# Nanobody variants against UPF0235 protein FJ288_00640

A lone tyrosine at the very end of the chain was the only aromatic residue in this site on UPF0235 protein FJ288_00640, from an unclassified member of the Planctomycetota.

Target sequence: MAEIVRAHAAGAVLAVKVVPGSSRERVVGPLGERLKVAVRKPAEKGAANKAVCVLVAEALGLRHGDVEVLRGRARPEKDLLIRGVSPAEALRRLLTQPAEY

Starting nanobody: QGQLVESGGGLVQPGGSLRLSCADAGSVNAYLVKGWYRQAPGKERELVARISVLGVIEYADFVKGRFTISRDNAKSTLYLQMNSLKPEDTAMYYCAKIGGRLGGSSISYWGQGTRVTVSA

Computed backbone of the complex, before any changes:
């Protein structure tokens, strides 16, 4: 779990594995040391990269520009930079520590 | 859309078991946590168990090892195995999911519930 979210000077890095061309877009769950993420867009021409960043930003309650691909633009295993959010806060949001009951 | 459908409730004797299921029929959603809540007559809805997208599980204290939450990520289905049921477990059981949309605010979606009755 600690390997899924790592520190970065600009925020945090989230390790994902992307499944392109899926019928449903969702954050699936852990797959080894990565978070499996499904998107509808195909892998070609960066479409899946944009889709995964949008989905992750929405899931974490961030603006779309706050998430970008740092490494792995051409492969399913990607490292996403999450700007302006500490590793601890990113992990908290992935664990969904609800503020209200 | 966050459409959740619960099933598996029913009438059971004390000490019995039930397995609740929750199917997520939604086509697109950005949710991070699923869970089971219950509401007995005259009481407020309370957490029973929840599981995050990372697989971290939290149980309410009253569960004391009697219930097990699990999921099938391929089928987008959440389960609650309830063993050693007591009359105090009688309640409407709800599935819920929570996502981080709209500027960081959590959005909760609830099912219609499935009734569990444990009678002596």
């Amino acid at each position: 779990m600690a390997e899924i979210v790592r520190a970065h000077a600009a925020g945090a890095v989230l390790a994902v594995k992307v499944v392109p061309g899926s019928s449903r877009e969702r954050v699936v769950g852990p797959l080894g040391e990565r978070l499996k993420v499904a998107v509808r867009k195909p892998a070609e021409k960066g479409a899946a990269n944009k889709a995964v960043c949008v989905l992750v930003a929405e899931a974490l309650g961030l603006r779309h520009g706050d998430v970008e691909v740092l490494r792995g633009r051409a492969r399913p295993e990607k490292d996403l930079l999450i700007r302006g959010v500490s590793p601890a806060e990113a992990l908290r949001r992935l664990l969904t520590q609800p503020a209200e009951y | 859309q966050g459409q959740l459908v619960e099933s598996g409730g029913g009438l059971v004797q004390p000490g019995g078991s039930l397995r609740l299921s929750c199917a997520d029929a939604g086509s697109v959603n950005a949710y991070l946590v699923k869970g089971w809540y219950r509401q007995a007559p005259g009481k407020e809805r309370e957490l029973v168990a929840r599981i995050s997208v990372l697989g971290v599980i939290e149980y309410a204290d009253f569960v004391k090892g009697r219930f097990t939450i699990s999921r099938d990520n391929a089928k987008s289905t959440l389960y609650l195995q309830m063993n050693s049921l007591k009359p105090e477990d009688t309640a409407m059981y709800y599935c819920a999911k929570i996502g981080g949309r709209l500027g960081g605010s959590s959005i909760s979606y609830w099912g219609q519930g499935t009734r569990v009755t444990v009678s002596a």

All structures and outcomes here came from computational prediction and assessment of the binding interface, not from measurement. Each mutant was built on the template, the best design up to that point, and compared with it. Numbering ran sequentially along each chain, with no antibody scheme, and all changes were in the binder. The starting design could not be placed reliably on the target, so its contacts were unknown.

## Mutant 1: S52I

S52I replaced a small CDR2 hydroxyl with a branched hydrocarbon. The result was a predicted loss, and serine stayed. With neither design reliably docked, no contact could explain the difference.

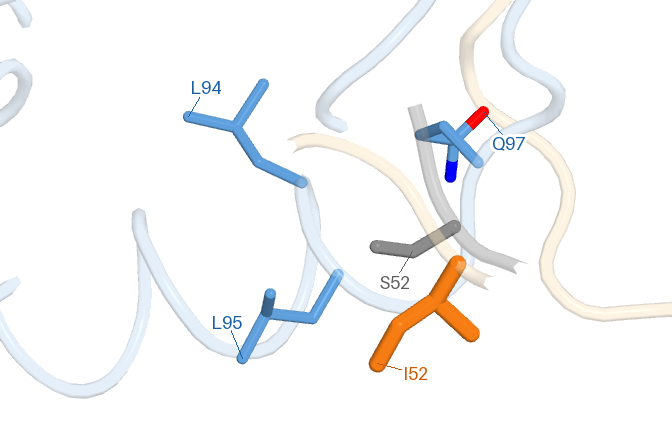
S52I near target L94, L95 and Q97, with the old side chain in gray, the new one in orange and target residues in blue. In every panel, a dashed line is a polar contact in that particular model; the description keeps to bonds found in a majority of the models.

## Mutant 2: G26S and V28L

G26S and V28L enlarged two CDR1 residues. Predicted affinity decreased, and the pair was dropped. Losing glycine may have restricted the loop, but the binding mode remained uncertain and neither change was tested alone.

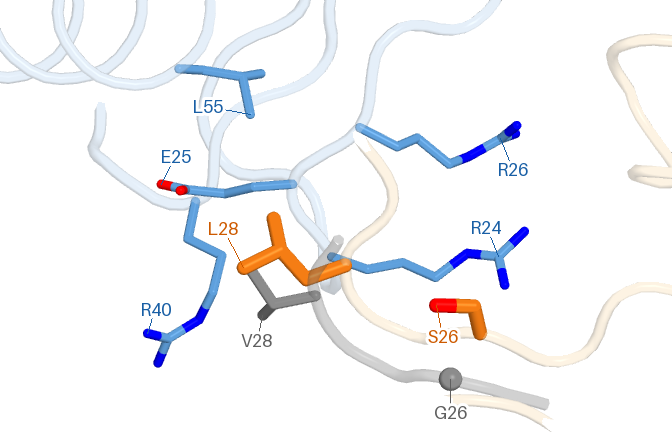
G26S and V28L with target R24, E25, R26, R40 and L55.

## Mutant 3: L32Q and L54F

L32Q made a CDR1 leucine polar, while L54F made a CDR2 leucine aromatic. By the model, this mutant was less likely to bind, so both leucines remained. It gave no dependable contacts from which to apportion the loss.

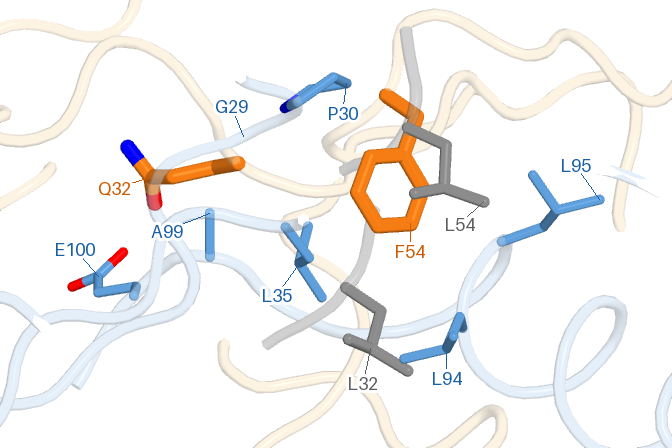
L32Q and L54F with target residues including P30, L35, L94 and L95.

## Mutant 4: R50Y

In CDR2, R50Y exchanged a flexible, positive side chain for a neutral ring. The modelled interaction got weaker, and arginine was retained. Its reach or hydrogen bonding may have mattered, though no trustworthy complex supported that inference at this stage.

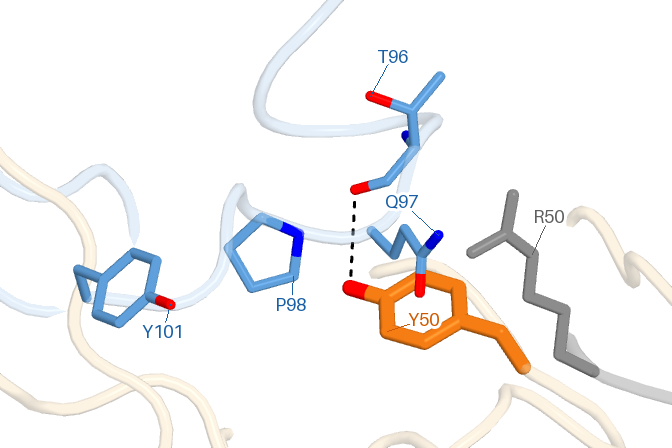
R50Y with target T96, Q97, P98 and Y101.

## Mutant 5: V28Y

V28Y put a large aromatic group in place of a compact CDR1 valine. A predicted loss left the template unchanged. Both mutants that enlarged this position fared worse, perhaps for lack of room, but their placement was too uncertain to show it.

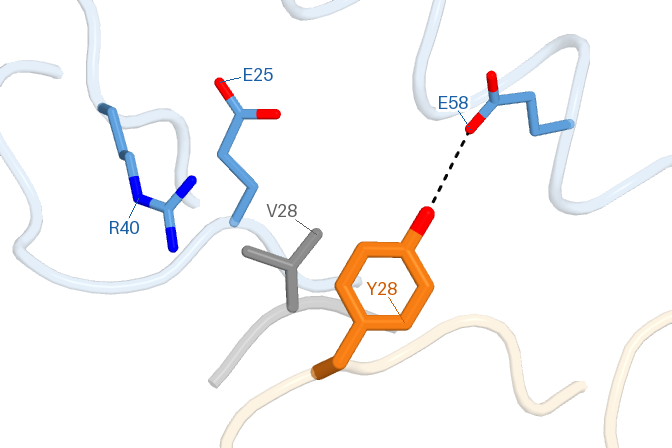
V28Y with target E25, R40 and E58.

## Mutant 6: S27G and R101K

S27G removed a CDR1 side chain, and R101K swapped one positive residue for another in CDR3. Together they lowered predicted affinity and were set aside. The interface stayed unresolved, as did the cause.

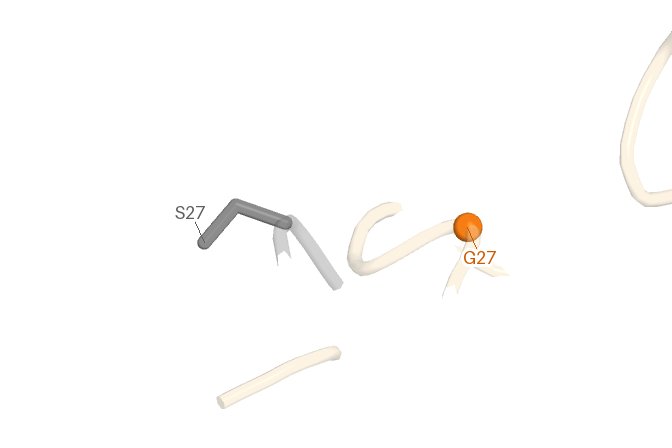
S27G, with the old binder laid onto the new pose and no target residue close enough to draw.

## Mutant 7: I98S

I98S turned a hydrophobic CDR3 residue into a small polar one. The model rated binding less likely, and isoleucine stayed. Lost nonpolar packing was a plausible reason, although there were no reliable contacts to check.

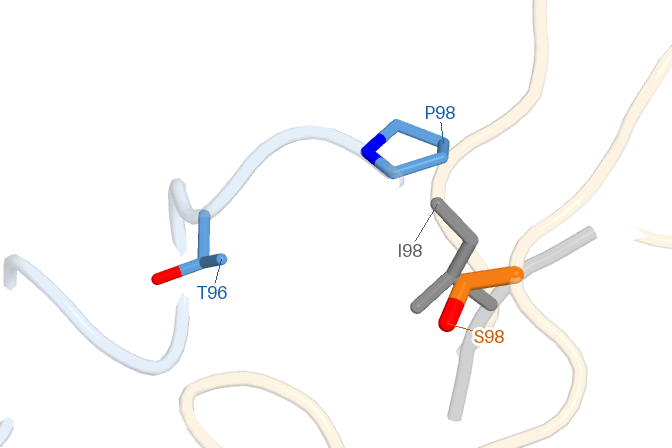
I98S with target T96 and P98.

## Mutant 8: Y31E and V33Q

Y31E and V33Q replaced a ring and a small hydrophobic group in CDR1 with an acid and an amide. This weakened the modelled interaction, and neither was kept. Without a settled orientation, the loss went unexplained.

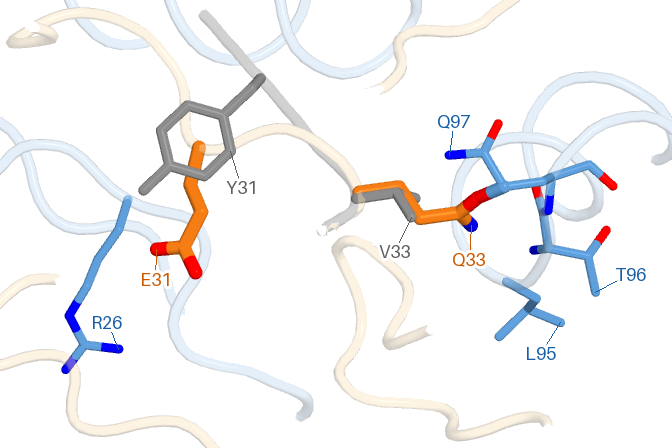
Y31E and V33Q near target R26, L95, T96 and Q97, with the old binder laid onto the new pose.

## Mutant 9: L54D

L54D introduced a negative charge in place of the CDR2 leucine. Predicted affinity fell, so the template stood. Docking was again uncertain, but the result fitted a preference for an aliphatic side chain here.

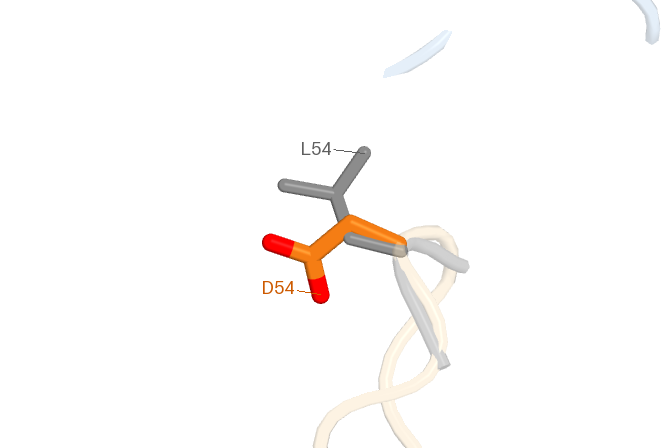
L54D, with the old binder overlaid on the new pose and no target residue within drawing range.

## Mutant 10: R50V and V53M

Within CDR2, R50V removed a positive charge and V53M lengthened a hydrophobic side chain. The pair gave a predicted loss and was discarded. As in mutant 4, losing arginine may have contributed, but no credible pose emerged and V53M could have been responsible too.

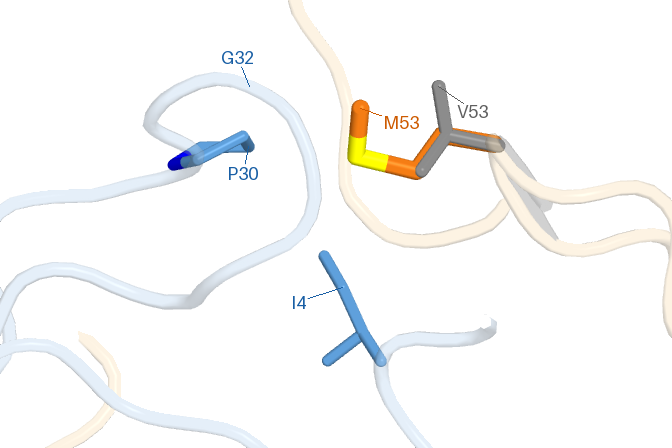
V53M near target I4, P30 and G32, with the old binder laid onto the new pose.

## Mutant 11: S52D

S52D replaced the CDR2 serine with a carboxylate. Binding became less likely by the model, and serine was kept. Contacts remained unknown, though losses with both isoleucine and aspartate suggested that a small, neutral residue suited this position.

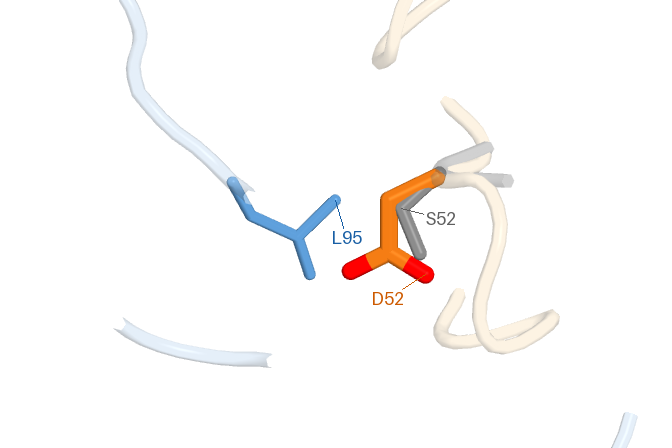
S52D near target L95, with the old binder overlaid on the new pose.

## Mutant 12: S105G

S105G removed the side chain of a CDR3 serine with no established contacts. It brought a predicted gain, and this mutant became the template. The nanobody now had a credible position on the target, yet G105 only grazed target G61 and Y101. Direct contact therefore explained little. Glycine may instead have let CDR3 adopt a better-fitting backbone shape.

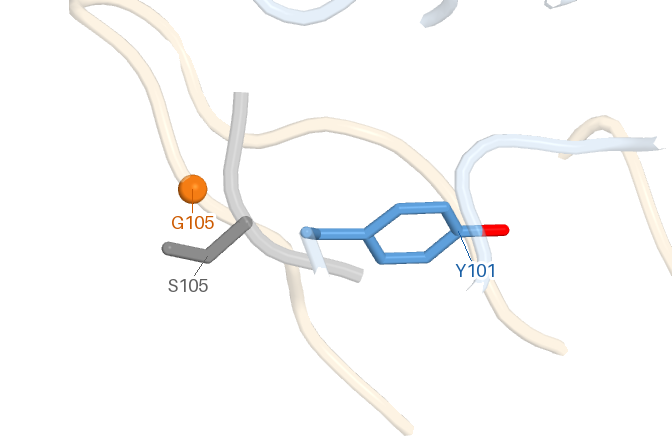
S105G with target Y101.

## Mutant 13: G99K

G99K added a long, positive side chain in CDR3, where glycine had only brushed target A59 and Y101. Predicted affinity increased, and the change was carried forward.

K99 formed a salt bridge with E58 on a target helix, a likely source of the gain. Elsewhere, binder N29 gained packing against target R26 and a backbone hydrogen bond with target V27, while binder S52 bonded to the backbone of target L94. In exchange, binder L102 left target A57 and E58, and binder G103 lost its backbone bond with target L62.

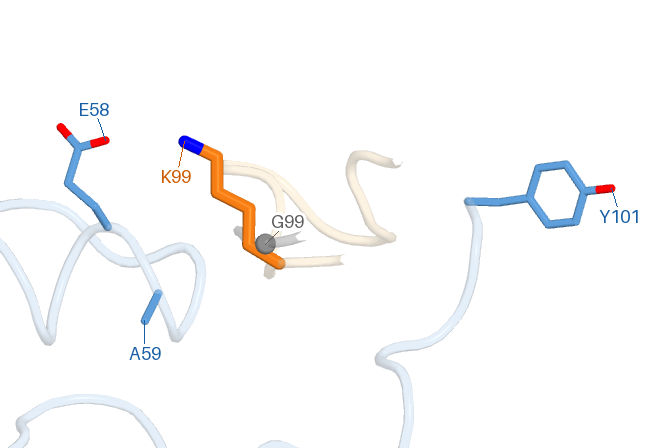
G99K with target E58, A59 and Y101.

## Mutant 14: V53M and K99Y

V53M lengthened a CDR2 valine that rested against target V27, L35 and L94, while K99Y replaced the lysine paired with target E58. The modelled interaction got far weaker, and both changes were rejected. The complex no longer had a reliable arrangement. Tyrosine could not supply the salt bridge, and methionine may have crowded the hydrophobic patch, but their effects could not be separated.

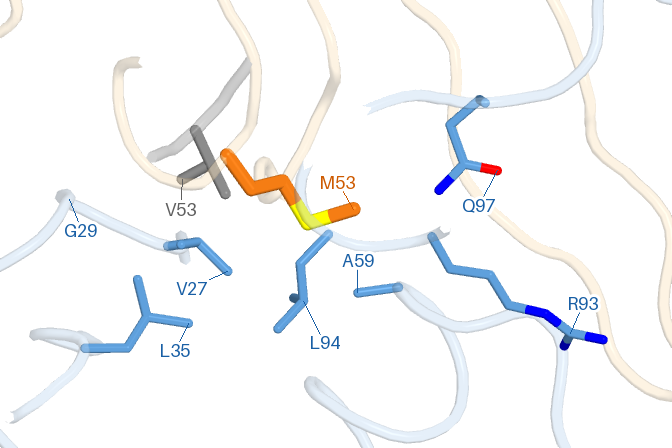
V53M with target residues including V27, L35 and L94.

## Mutant 15: L54W

L54W put a bulky indole where the CDR2 leucine had touched target M1, L94 and L95. A large predicted loss followed, leaving the template as it was. The mutant could not be docked with confidence. Alongside the aspartate result and the paired phenylalanine change, this suggested that both leucine's shape and its nonpolar character mattered.

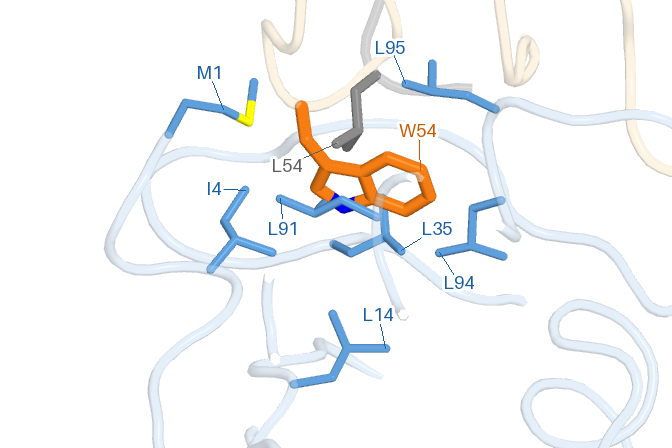
L54W with target residues including M1, L91, L94 and L95.

## Mutant 16: V56W

V56W enlarged a CDR2 valine that leaned on target L95. By the model, the mutant was far less likely to bind, and valine stayed. No dependable new contacts could be assigned. Tryptophan may have been too large for CDR2 to settle against the target helix.

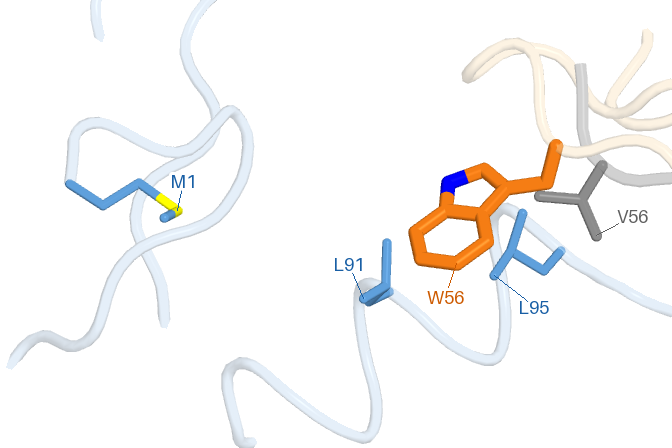
V56W with target M1, L91 and L95.

## Mutant 17: G55N and R101K

G55N added an amide at a CDR2 position with no consistent target contact, and R101K replaced a CDR3 arginine that just reached target G61. The modelled interaction got stronger, so both changes entered the template.

N55 lay against target P30, while K101 still only skimmed target G61. Binder Y37 gained packing with target A99, and binder R50 formed hydrogen bonds to target T96 and the backbone of Q97. Binder S52 lost its bond to target L94. The P30 contact made G55N a plausible contributor, but neither change was isolated, and R101K had also been part of a loss in mutant 6.

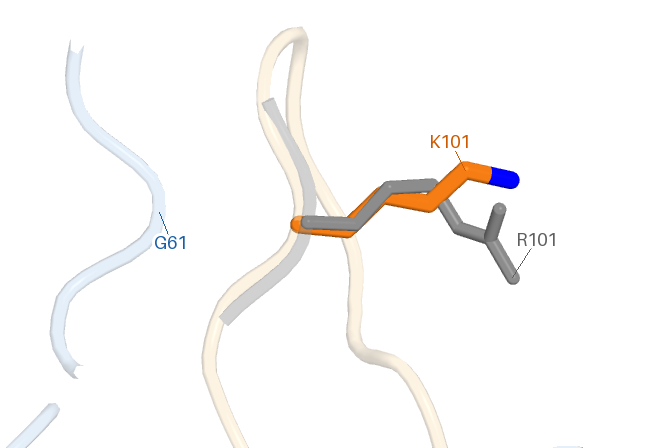
R101K with target G61.

## Mutant 18: K99N

K99N substituted a short, neutral amide for the CDR3 lysine that both packed against target E58 and paired with its charge. Predicted affinity decreased sharply, and lysine was retained.

N99 touched target A59 instead, and the salt bridge was gone. Binder N29 also lost its contacts with target R26 and V27, and binder R50 its bond to target T96. This single change suggested that lysine's charge and reach helped hold the wider interface in register.

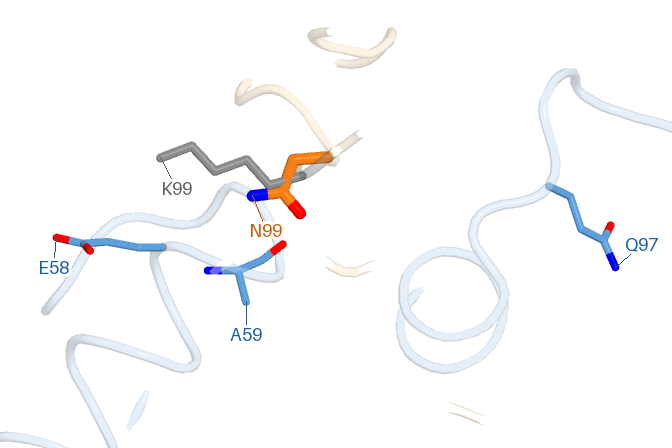
K99N with target E58, A59 and Q97.

## The final design

Mutant 17 was the best overall, carrying G55N, G99K, R101K and S105G. It showed a large predicted gain over the start, with moderate confidence in its modelled interface.

Final sequence: QGQLVESGGGLVQPGGSLRLSCADAGSVNAYLVKGWYRQAPGKERELVARISVLNVIEYADFVKGRFTISRDNAKSTLYLQMNSLKPEDTAMYYCAKIKGKLGGGSISYWGQGTRVTVSA

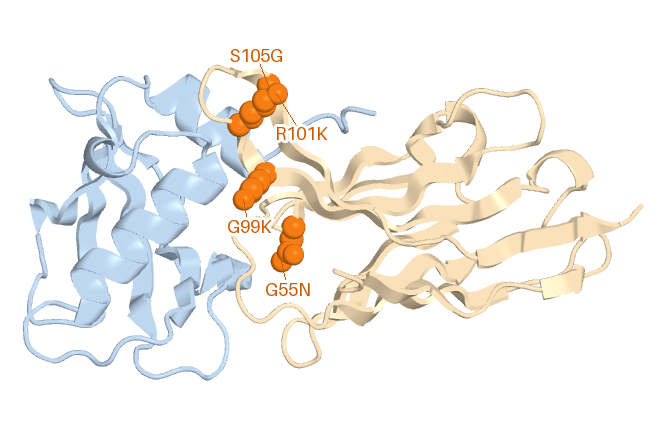
The whole final complex, with the target in pale blue, the binder in pale orange and side chains that differ from the start as orange spheres.

## What this target wanted from a binder

The predictions favored a long, positive side chain at binder position 99, opposite target E58, where lysine outperformed both glycine and asparagine. They also favored glycine at binder position 105, probably for loop shape. Binder N55 and K101 were supported only as a pair.

Against the target's hydrophobic patch of V27, L35, L94 and L95, the model preferred modest aliphatic side chains: binder L32, V53, L54 and V56. Beside them, it favored a small serine at 52 and arginine at 50, which hydrogen-bonded to the target's tail.

Other contacts in the final model were not tested directly. Binder S27 and N29 made backbone hydrogen bonds with target E25, N29 also with target V27, and binder G100 with target A59. Framework residues Y37, R45 and W110 together cradled target A99 and the terminal Y101.

The predictions argued against tryptophan at binder positions 54 or 56, aspartate at 52 or 54, added bulk at 28 or 52, serine at 98, and giving up the salt bridge to target E58.